# Reading a nanobody interface on a Streptomyces PqqD family protein

An aspartate stands on a helix of the target, a PqqD family protein from Streptomyces, with valines, a leucine and a histidine just beyond it. The starting design, a 123-residue nanobody, lays its three binding loops (CDR1, CDR2 and CDR3) and part of its framework against this surface. All structures and outcomes here are computed by a model, so they are plausible predictions that no experiment has checked.

Target sequence: MTYRLADGVTVAETDGGTVILDLRTGAYRLLNESGAAVLRHLTEHGAQGDAPARAIAELSARHPEAADAIPGDVHLVVRALLEAKVVERS

Starting nanobody: QVQLVESGGGLAQAGGSLRLSCAASGRTSSRDRMAWFRQPPGKEREFVAAGGSDLLGTYYADSVKGRFTISRDNAKNTVYLQMNSLKPEDTAVYYCAALVVSDDDPSDYFTYWGQGTQVTVSS

Predicted complex (target, then binder):
């Protein structure tokens, strides 16, 4: 499964975190560092496939204390981003 | 197998509030995650809210952000949707969904759906 950032959506880094700006609606979303990592795997490496698995592996390595929770959290974030049409399957 | 039962729907006036509950039973795990969707009359089902951990945060559809709040009681395997400042366009059947991580492969999951609860907001 591959993913990409949807047309009309841009991503910017700020002092407060990573911002998703949806030019279609004028809406924006702030992601923390972990959420930004998930987005990067979906959009920068999504053509390689298996982006959720790569995000799970990265976050589990960085946060071993949360490793049991991370798969469910990543799946939820990916689902939320797809449903918001911020990312799309490609 | 997970069974999901939504409750708390009903009739509200514009500007009012409702609280939805979704109780999960059967085979559940602390790894599972819960979300709310809704289906307005004549439209496709759309995402409303999903709750994550402190690590990844919570997510809301733009149309409900600031008005709706998702929360969870892990001891009861129950997720809630507090709906404030209701609008007629919030009228829909609200569905609870469970994202159940595969036992065999944590990079895979299944989605289970409740039967839905009607929310009607009159002007």
């Amino acid at each position: 499964m591959t993913y990409r950032l949807a047309d009309g959506v841009t991503v910017a880094e700020t002092d407060g975190g990573t911002v998703i700006l949806d030019l279609r609606t004028g809406a924006y979303r702030l992601l923390n560092e972990s959420g930004a990592a998930v987005l990067r795997h979906l959009t920068e490496h999504g053509a390689q496939g298996d982006a959720p698995a790569r995000a799970i592996a990265e976050l589990s390595a960085r946060h071993p204390e949360a490793a049991d929770a991370i798969p469910g959290d990543v799946h939820l974030v990916v689902r939320a981003l797809l449903e918001a049409k911020v990312v799309e399957r490609s | 197998q997970v069974q999901l039962v939504e409750s708390g729907g009903g009739l509200a006036q514009a500007g009012g509030s409702l609280r939805l509950s979704c109780a999960a039973s059967g085979r559940t795990s602390s790894r599972d995650r819960m979300a709310w969707f809704r289906q307005p009359p004549g439209k496709e089902r759309e995402f409303v809210a999903a709750g994550g951990s402190d690590l990844l945060g919570t997510y809301y559809a733009d149309s409900v952000k600031g008005r709706f709040t998702i929360s969870r009681d892990n001891a009861k395997n129950t997720v809630y949707l507090q709906m404030n400042s209701l609008k007629p366009e919030d009228t829909a059947v609200y569905y609870c969904a469970a994202l159940v991580v595969s036992d065999d492969d944590p990079s895979d999951y299944f989605t289970y759906w409740g039967q839905g609860t009607q929310v009607t907001v009159s002007s």

Residues are numbered sequentially along each chain, not by an antibody scheme. Every substitution is in the binder, and each design is compared with the parent sequence, meaning the best one so far.

## Along the target's main contact helix

Binder Met34, in CDR1, only grazes target Leu76. What does Met34 to Leu do?

Result: The design scores above the parent sequence, and Leu34 is carried forward. It has no steady target contact, so the interface does not explain the gain. Leucine may fit better within the nanobody itself.

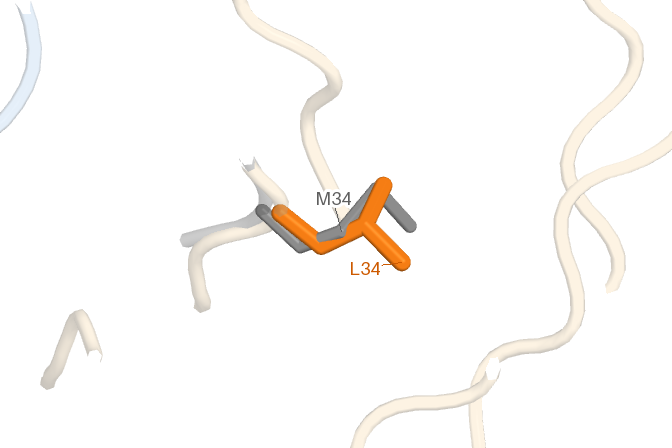
Met34 to Leu, with no target residue near enough to draw; close-ups show the old side chain in gray, the new in orange and target residues in blue. Each close-up shows one of several predicted models, with close polar atoms joined by dashes; some don't hold up in repeat predictions, and the text doesn't count them.

Binder Tyr59, in CDR2, rests against target Leu31, Val77 and Ala80. How does Tyr59 to Ser fare?

Result: It is far less likely to bind, by the model, which finds no reliable placement for the binder. Serine is probably too small and polar to cover this hydrophobic patch.

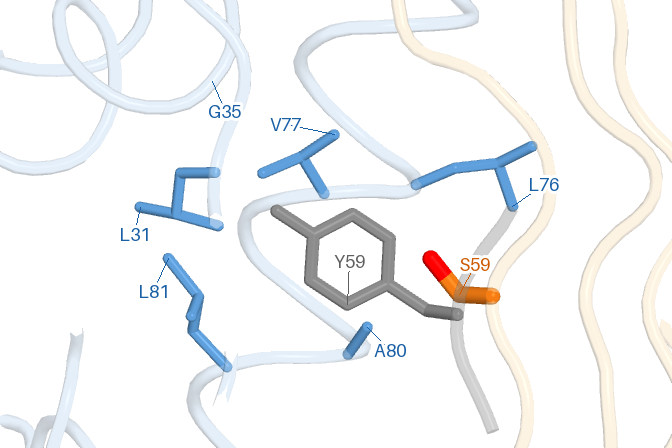
Tyr59 to Ser, with target Leu31, Val77 and Ala80.

In CDR3, binder Val101 leans on target Pro71. What follows from Val101 to Pro?

Result: This design scores below the parent sequence. Proline still meets Pro71, and binder Lys65 moves away from the like charge of target Arg29. Neither explains the drop, though proline may constrain the loop awkwardly.

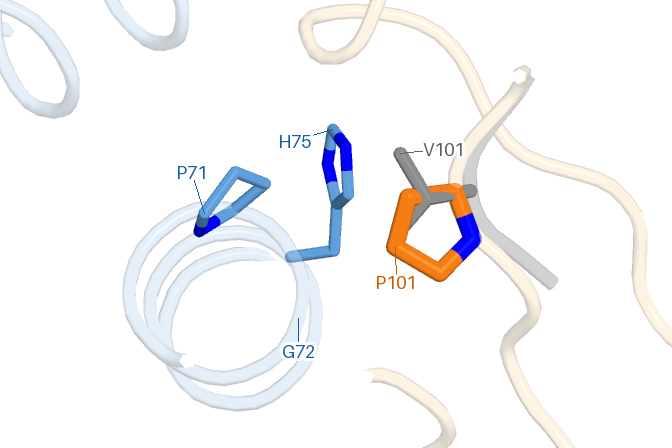
Val101 to Pro, near target Pro71, Gly72 and His75.

Binder Arg33, in CDR1, forms a salt bridge with target Asp73, hydrogen-bonds to the Ala69 backbone and lies against Gly72 and Leu76. In CDR3, Asp108 brushes target His75 and Tyr109 presses against it. What happens with Arg33 to Tyr, Asp108 to Leu and Tyr109 to Arg together?

Result: The combination scores far below the parent sequence and yields no dependable complex. Tyrosine cannot supply the salt bridge, but this design cannot apportion blame among the substitutions.

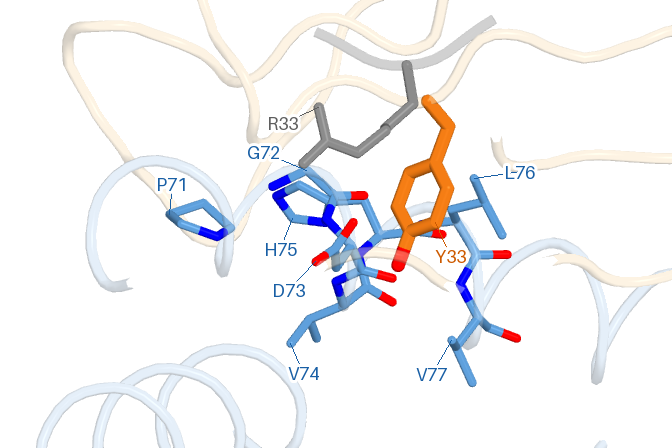
Arg33 to Tyr, with the variant laid onto the earlier design's pose beside target Gly72, Asp73 and Leu76.

## CDR1 and CDR2 between target Asp68 and Leu76

Binder Arg31, in CDR1, lies against target Asp68. How does Arg31 to Tyr compare?

Result: The model rates it less likely to bind. Tyrosine hydrogen-bonds to Asp68 and touches both it and Ala69, while binder Lys65 loses a hydrogen bond to the target Tyr28 backbone. The added contacts may not repay the loss of a positive charge near an aspartate.

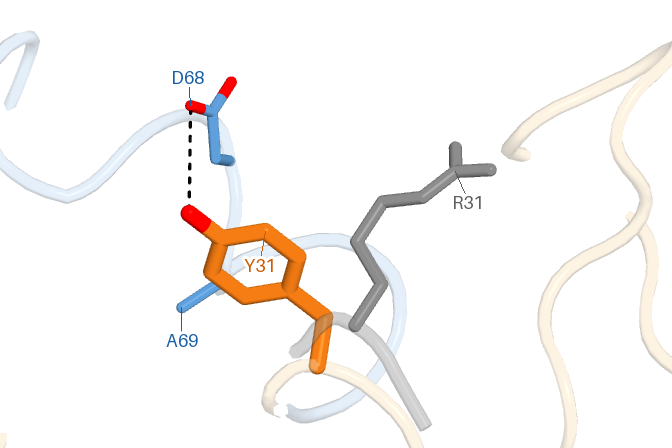
Arg31 to Tyr, with target Asp68 and Ala69.

Binder Ala50, in CDR2, sits against target Leu76. What is the effect of Ala50 to Phe?

Result: The design falls below the parent sequence. The ring touches Leu76 but gains no other partner, and binder Lys65 again leaves target Arg29. The extra bulk may crowd a space that alanine already fills.

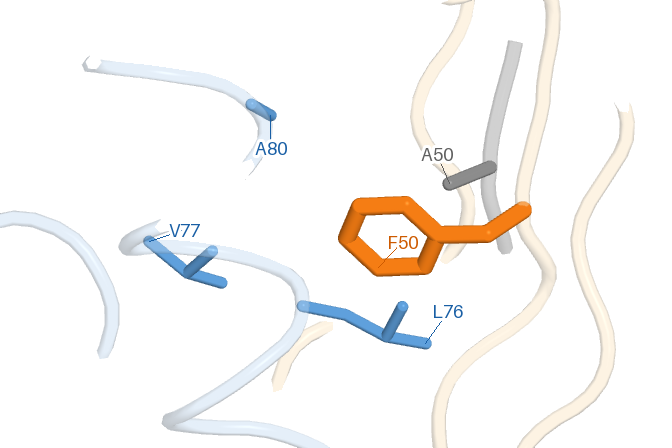
Ala50 to Phe, near target Leu76, Val77 and Ala80.

Binder Arg33 pairs with target Asp73 and also touches Ala69, Gly72 and Leu76. What does Arg33 to Asn do?

Result: It scores far below the parent sequence. Asparagine hydrogen-bonds to Asp73 and the backbones of Ala69 and Gly72, and still reaches Leu76. However, the salt bridge is gone, and binder Pro106 loses target Pro71. Neutral hydrogen bonds appear to be a poor replacement for the charge.

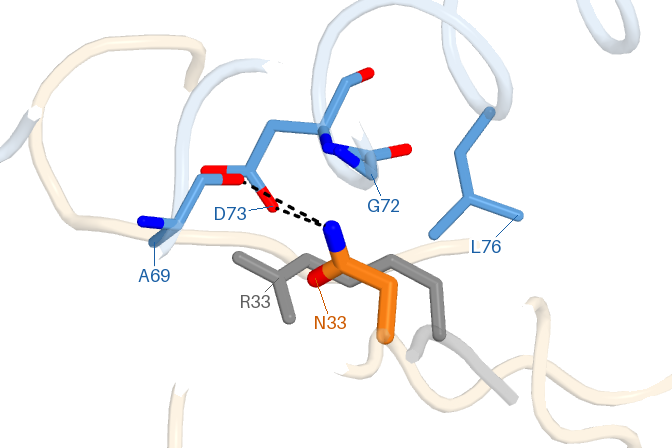
Arg33 to Asn, with target Ala69, Gly72, Asp73 and Leu76.

## CDR3 and CDR1 around target Pro71 and His75

Binder Ser107, in CDR3, touches target Ala53 on another helix. How does Ser107 to Gln fare?

Result: By the model, binding is less likely. Glutamine keeps the same partner, so the contacts offer no clear reason. A longer, more flexible side chain may simply earn nothing here.

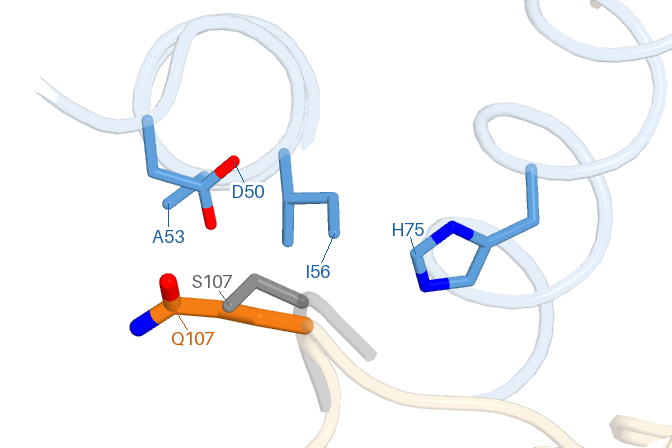
Ser107 to Gln, near target Asp50, Ala53 and Ile56.

Binder Tyr109 rests on target His75. What comes of Tyr109 to Lys?

Result: This scores below the parent sequence. Lysine still touches His75 and binder Tyr59 gains target Leu76, but binder Leu99 loses His75. The aromatic ring may help hold CDR3 around the histidine.

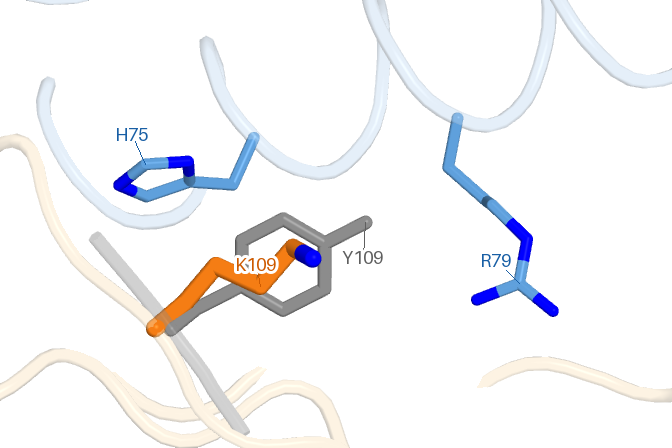
Tyr109 to Lys, with target His75 and Arg79.

Binder Arg33 reaches target Ala69, Gly72 and Leu76 as well as its salt-bridge partner, Asp73. What about Arg33 to Thr?

Result: The design is much less likely to bind, by the model, and has no trustworthy docked position. Threonine, like tyrosine and asparagine, is neutral, which supports the inference that this position needs a positive charge.

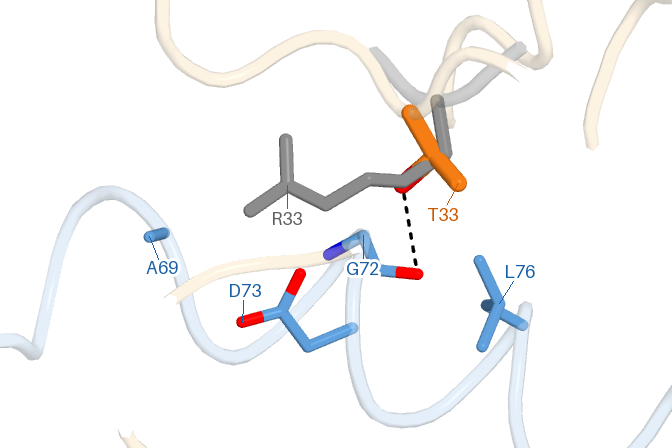
Arg33 to Thr, near target Ala69, Gly72, Asp73 and Leu76.

With the ring of binder Tyr109 against target His75, what does Tyr109 to Pro change?

Result: The parent sequence scores above it. Proline touches His75, yet binder Leu99 loses that residue, just as it does with lysine, again suggesting that the ring supports the loop. Binder Arg31 also leaves target Asp68, and Lys65 leaves target Arg29.

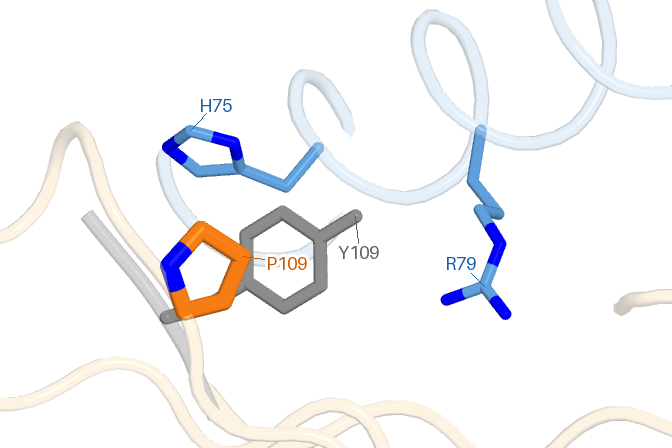
Tyr109 to Pro, with target His75 and Arg79.

Binder Val101 has target Pro71 as its partner. How does Val101 to Ala compare?

Result: It scores far below the parent sequence, and the model cannot settle on a complex. Alanine may be too short to cover Pro71. Proline retains the contact and costs less, which fits a need for some nonpolar bulk.

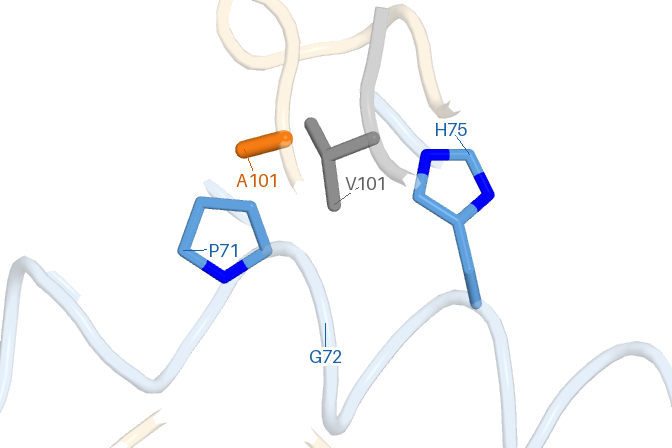
Val101 to Ala, near target Pro71, Gly72 and His75.

## CDR2 and the loops beside it

Binder Leu56, in CDR2, sits among target Ser34, Asp73, Val74 and Val77. What does Leu56 to Phe do?

Result: The design is more likely to bind, by the model, and becomes the parent sequence. Phenylalanine keeps Ser34, Asp73 and Val77 and, although Val74 drops away, reaches target Gly35, Val38 and Leu59. Binder Leu55 gains a backbone hydrogen bond to target Ser34, and Tyr59 gains target Leu76. The ring seems to fill the pocket between helices more fully.

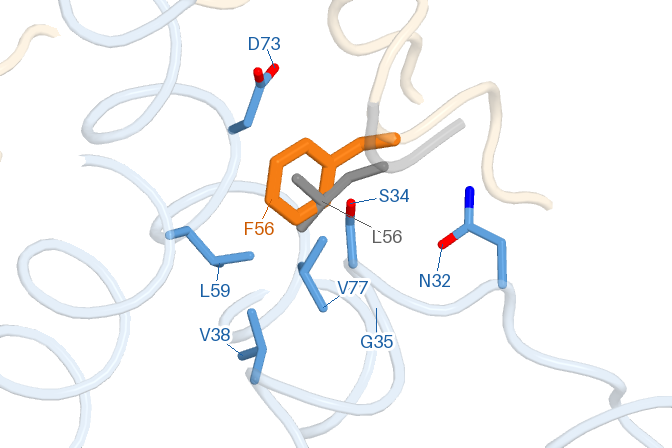
Leu56 to Phe, among target Ser34, Gly35, Val38, Leu59, Asp73 and Val77.

Binder Ser53, in CDR2, hydrogen-bonds to target Asp73 through both backbone and side chain. What follows from Ser53 to Tyr?

Result: It scores far below the parent sequence. Tyrosine only skims Asp73, and binder Leu55 loses its backbone bond to target Ser34. With the loop in its present form, those hydrogen bonds may be needed to hold it in place.

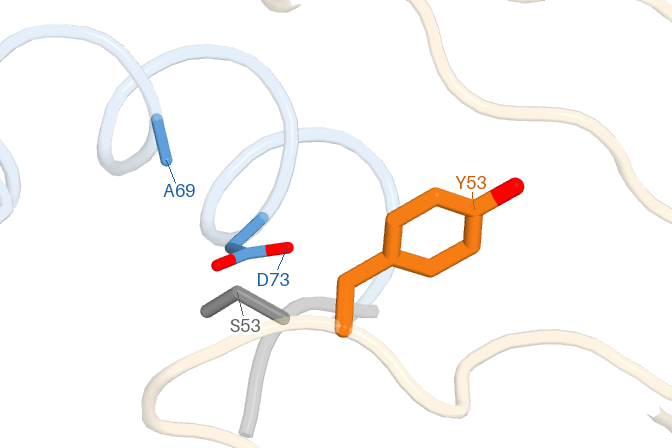
Ser53 to Tyr, with target Ala69 and Asp73.

In CDR2, binder Gly52 lightly touches target Asp73 and Leu76, and Asp54 has no steady partner. In CDR3, Thr111 hydrogen-bonds to target Arg79. What happens with Gly52 to Leu, Asp54 to Pro and Thr111 to Tyr together?

Result: The design scores above the parent sequence, and all three are kept. Leu52 settles against Asp73 and Leu76, Pro54 has no steady contact, and Tyr111 retains the bond to Arg79. Binder Ala35 takes over from Ala50 at target Leu76, and Arg33 trades its hydrogen bond to target Ala69 for packing. At target Glu83, binder Phe47 gains a backbone hydrogen bond while Phe37 loses contact. Fuller packing or a stiffer loop could help, but no single substitution can be credited.

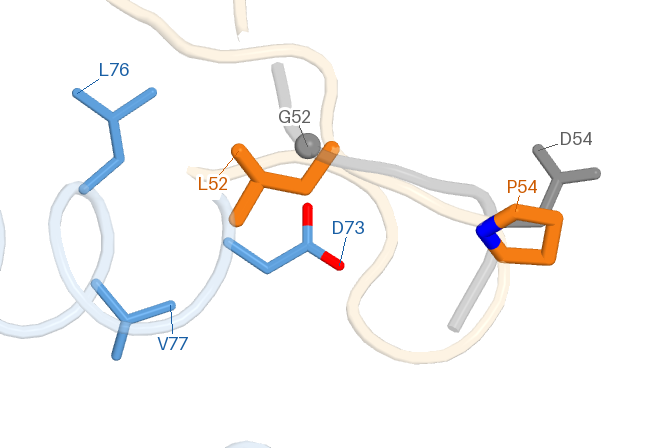
Gly52 to Leu and Asp54 to Pro, near target Asp73, Leu76 and Val77.

Binder Phe56 now touches target Ser34, Gly35, Val38, Leu59, Asp73 and Val77. How does Phe56 to Leu fare in this setting?

Result: The model finds it less likely to bind. Leucine gives up Gly35, Val38 and Leu59, and binder Leu55 loses its bond to target Ser34, although Ala50 regains target Leu76. The pocket appears to prefer the ring in both backgrounds.

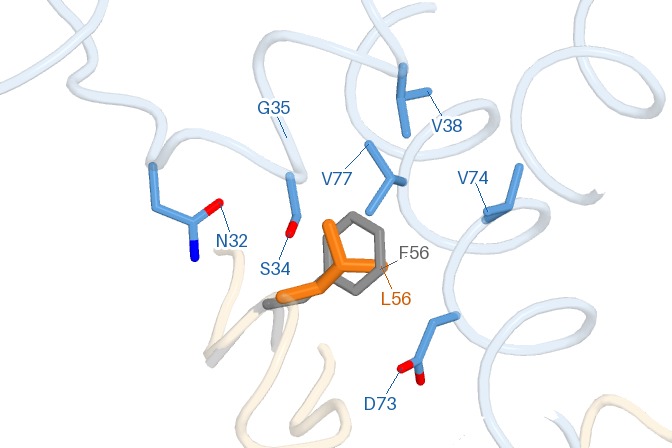
Phe56 to Leu, with target Ser34, Gly35, Val38, Asp73 and Val77.

Binder Ser53, now between Leu52 and Pro54, still hydrogen-bonds to target Asp73. What does Ser53 to Tyr do here?

Result: This time it scores above the parent sequence and is carried forward. Tyrosine again only skims Asp73, but binder Leu55 keeps its bond to target Ser34. Binder Pro54 gains target Ala66, while Arg33 loses target Leu76. Tyrosine's own contacts do not explain the reversal; its new neighbors may hold the loop without serine's help.

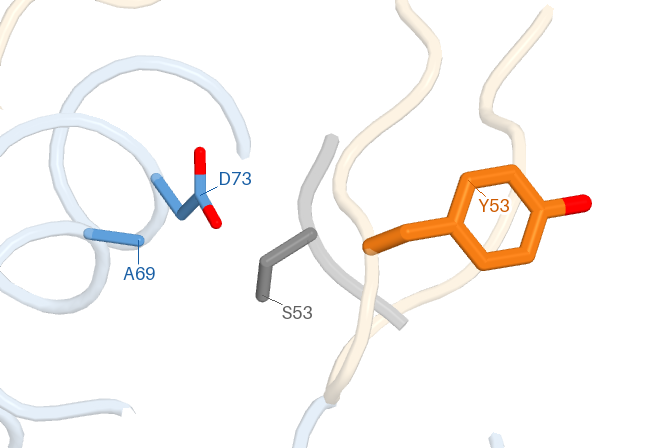
Ser53 to Tyr in the altered loop, with target Ala69 and Asp73.

In CDR1, binder Arg31 still lies against target Asp68. How does Arg31 to Tyr compare in this background?

Result: It scores below the parent sequence. Tyrosine finds no steady partner, binder Arg33 loses target Ala69 and Gly72, and Pro54 loses target Ala66. Both designs with this substitution suggest that arginine better suits this acidic edge.

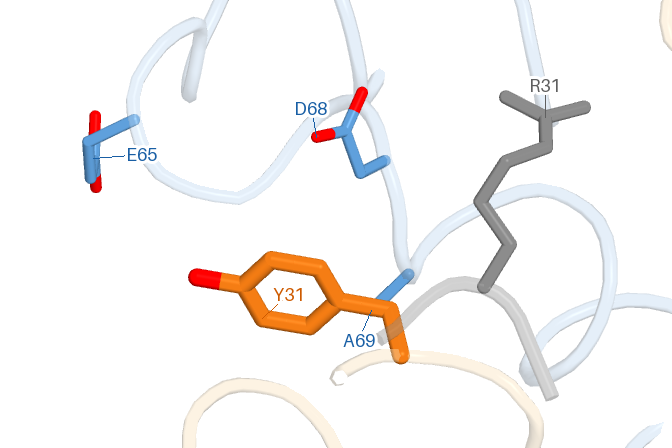
Arg31 to Tyr, near target Glu65, Asp68 and Ala69.

## The assembled interface

The best design carries Met34 to Leu, Gly52 to Leu, Ser53 to Tyr, Asp54 to Pro, Leu56 to Phe and Thr111 to Tyr. It scores far above the starting nanobody, and the model is confident in its predicted interface.

Final nanobody: QVQLVESGGGLAQAGGSLRLSCAASGRTSSRDRLAWFRQPPGKEREFVAAGLYPLFGTYYADSVKGRFTISRDNAKNTVYLQMNSLKPEDTAVYYCAALVVSDDDPSDYFYYWGQGTQVTVSS

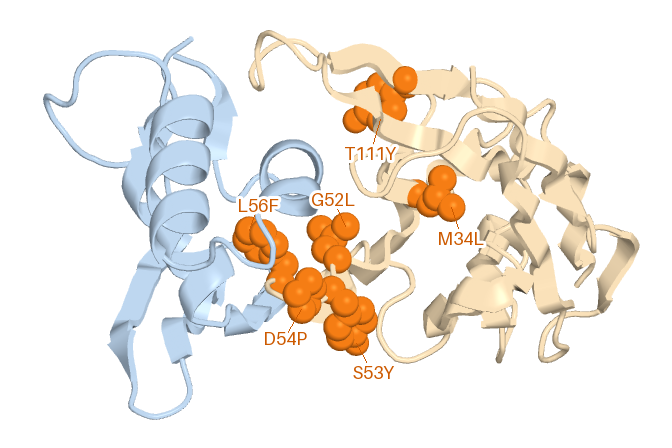
The whole final complex, with the target in pale blue, the binder in pale orange and side chains that differ from the start as orange spheres.

## What the target wants from a binder

The predictions favor arginine at binder position 33, paired with target Asp73, and at 31, beside target Asp68. They also favor aromatic rings: Phe56 in the pocket lined by target Gly35, Val38 and Leu59, Tyr59 over target Leu31 and Val77, and Tyr109 against target His75. Binder Val101 supplies suitable nonpolar cover for target Pro71.

Leucine is preferred at binder position 34, although it makes no steady contact. Leu52, Pro54 and Tyr111 are supported only as a group, and Tyr53 is favored only with that group present.

The predictions argue against neutral replacements for binder Arg33, against shrinking positions 56, 59 or 101, and against proline at 101 or 109. Added bulk at 50 or 107 is also disfavored: on this target, a larger side chain that reaches no new partner is often a poor trade.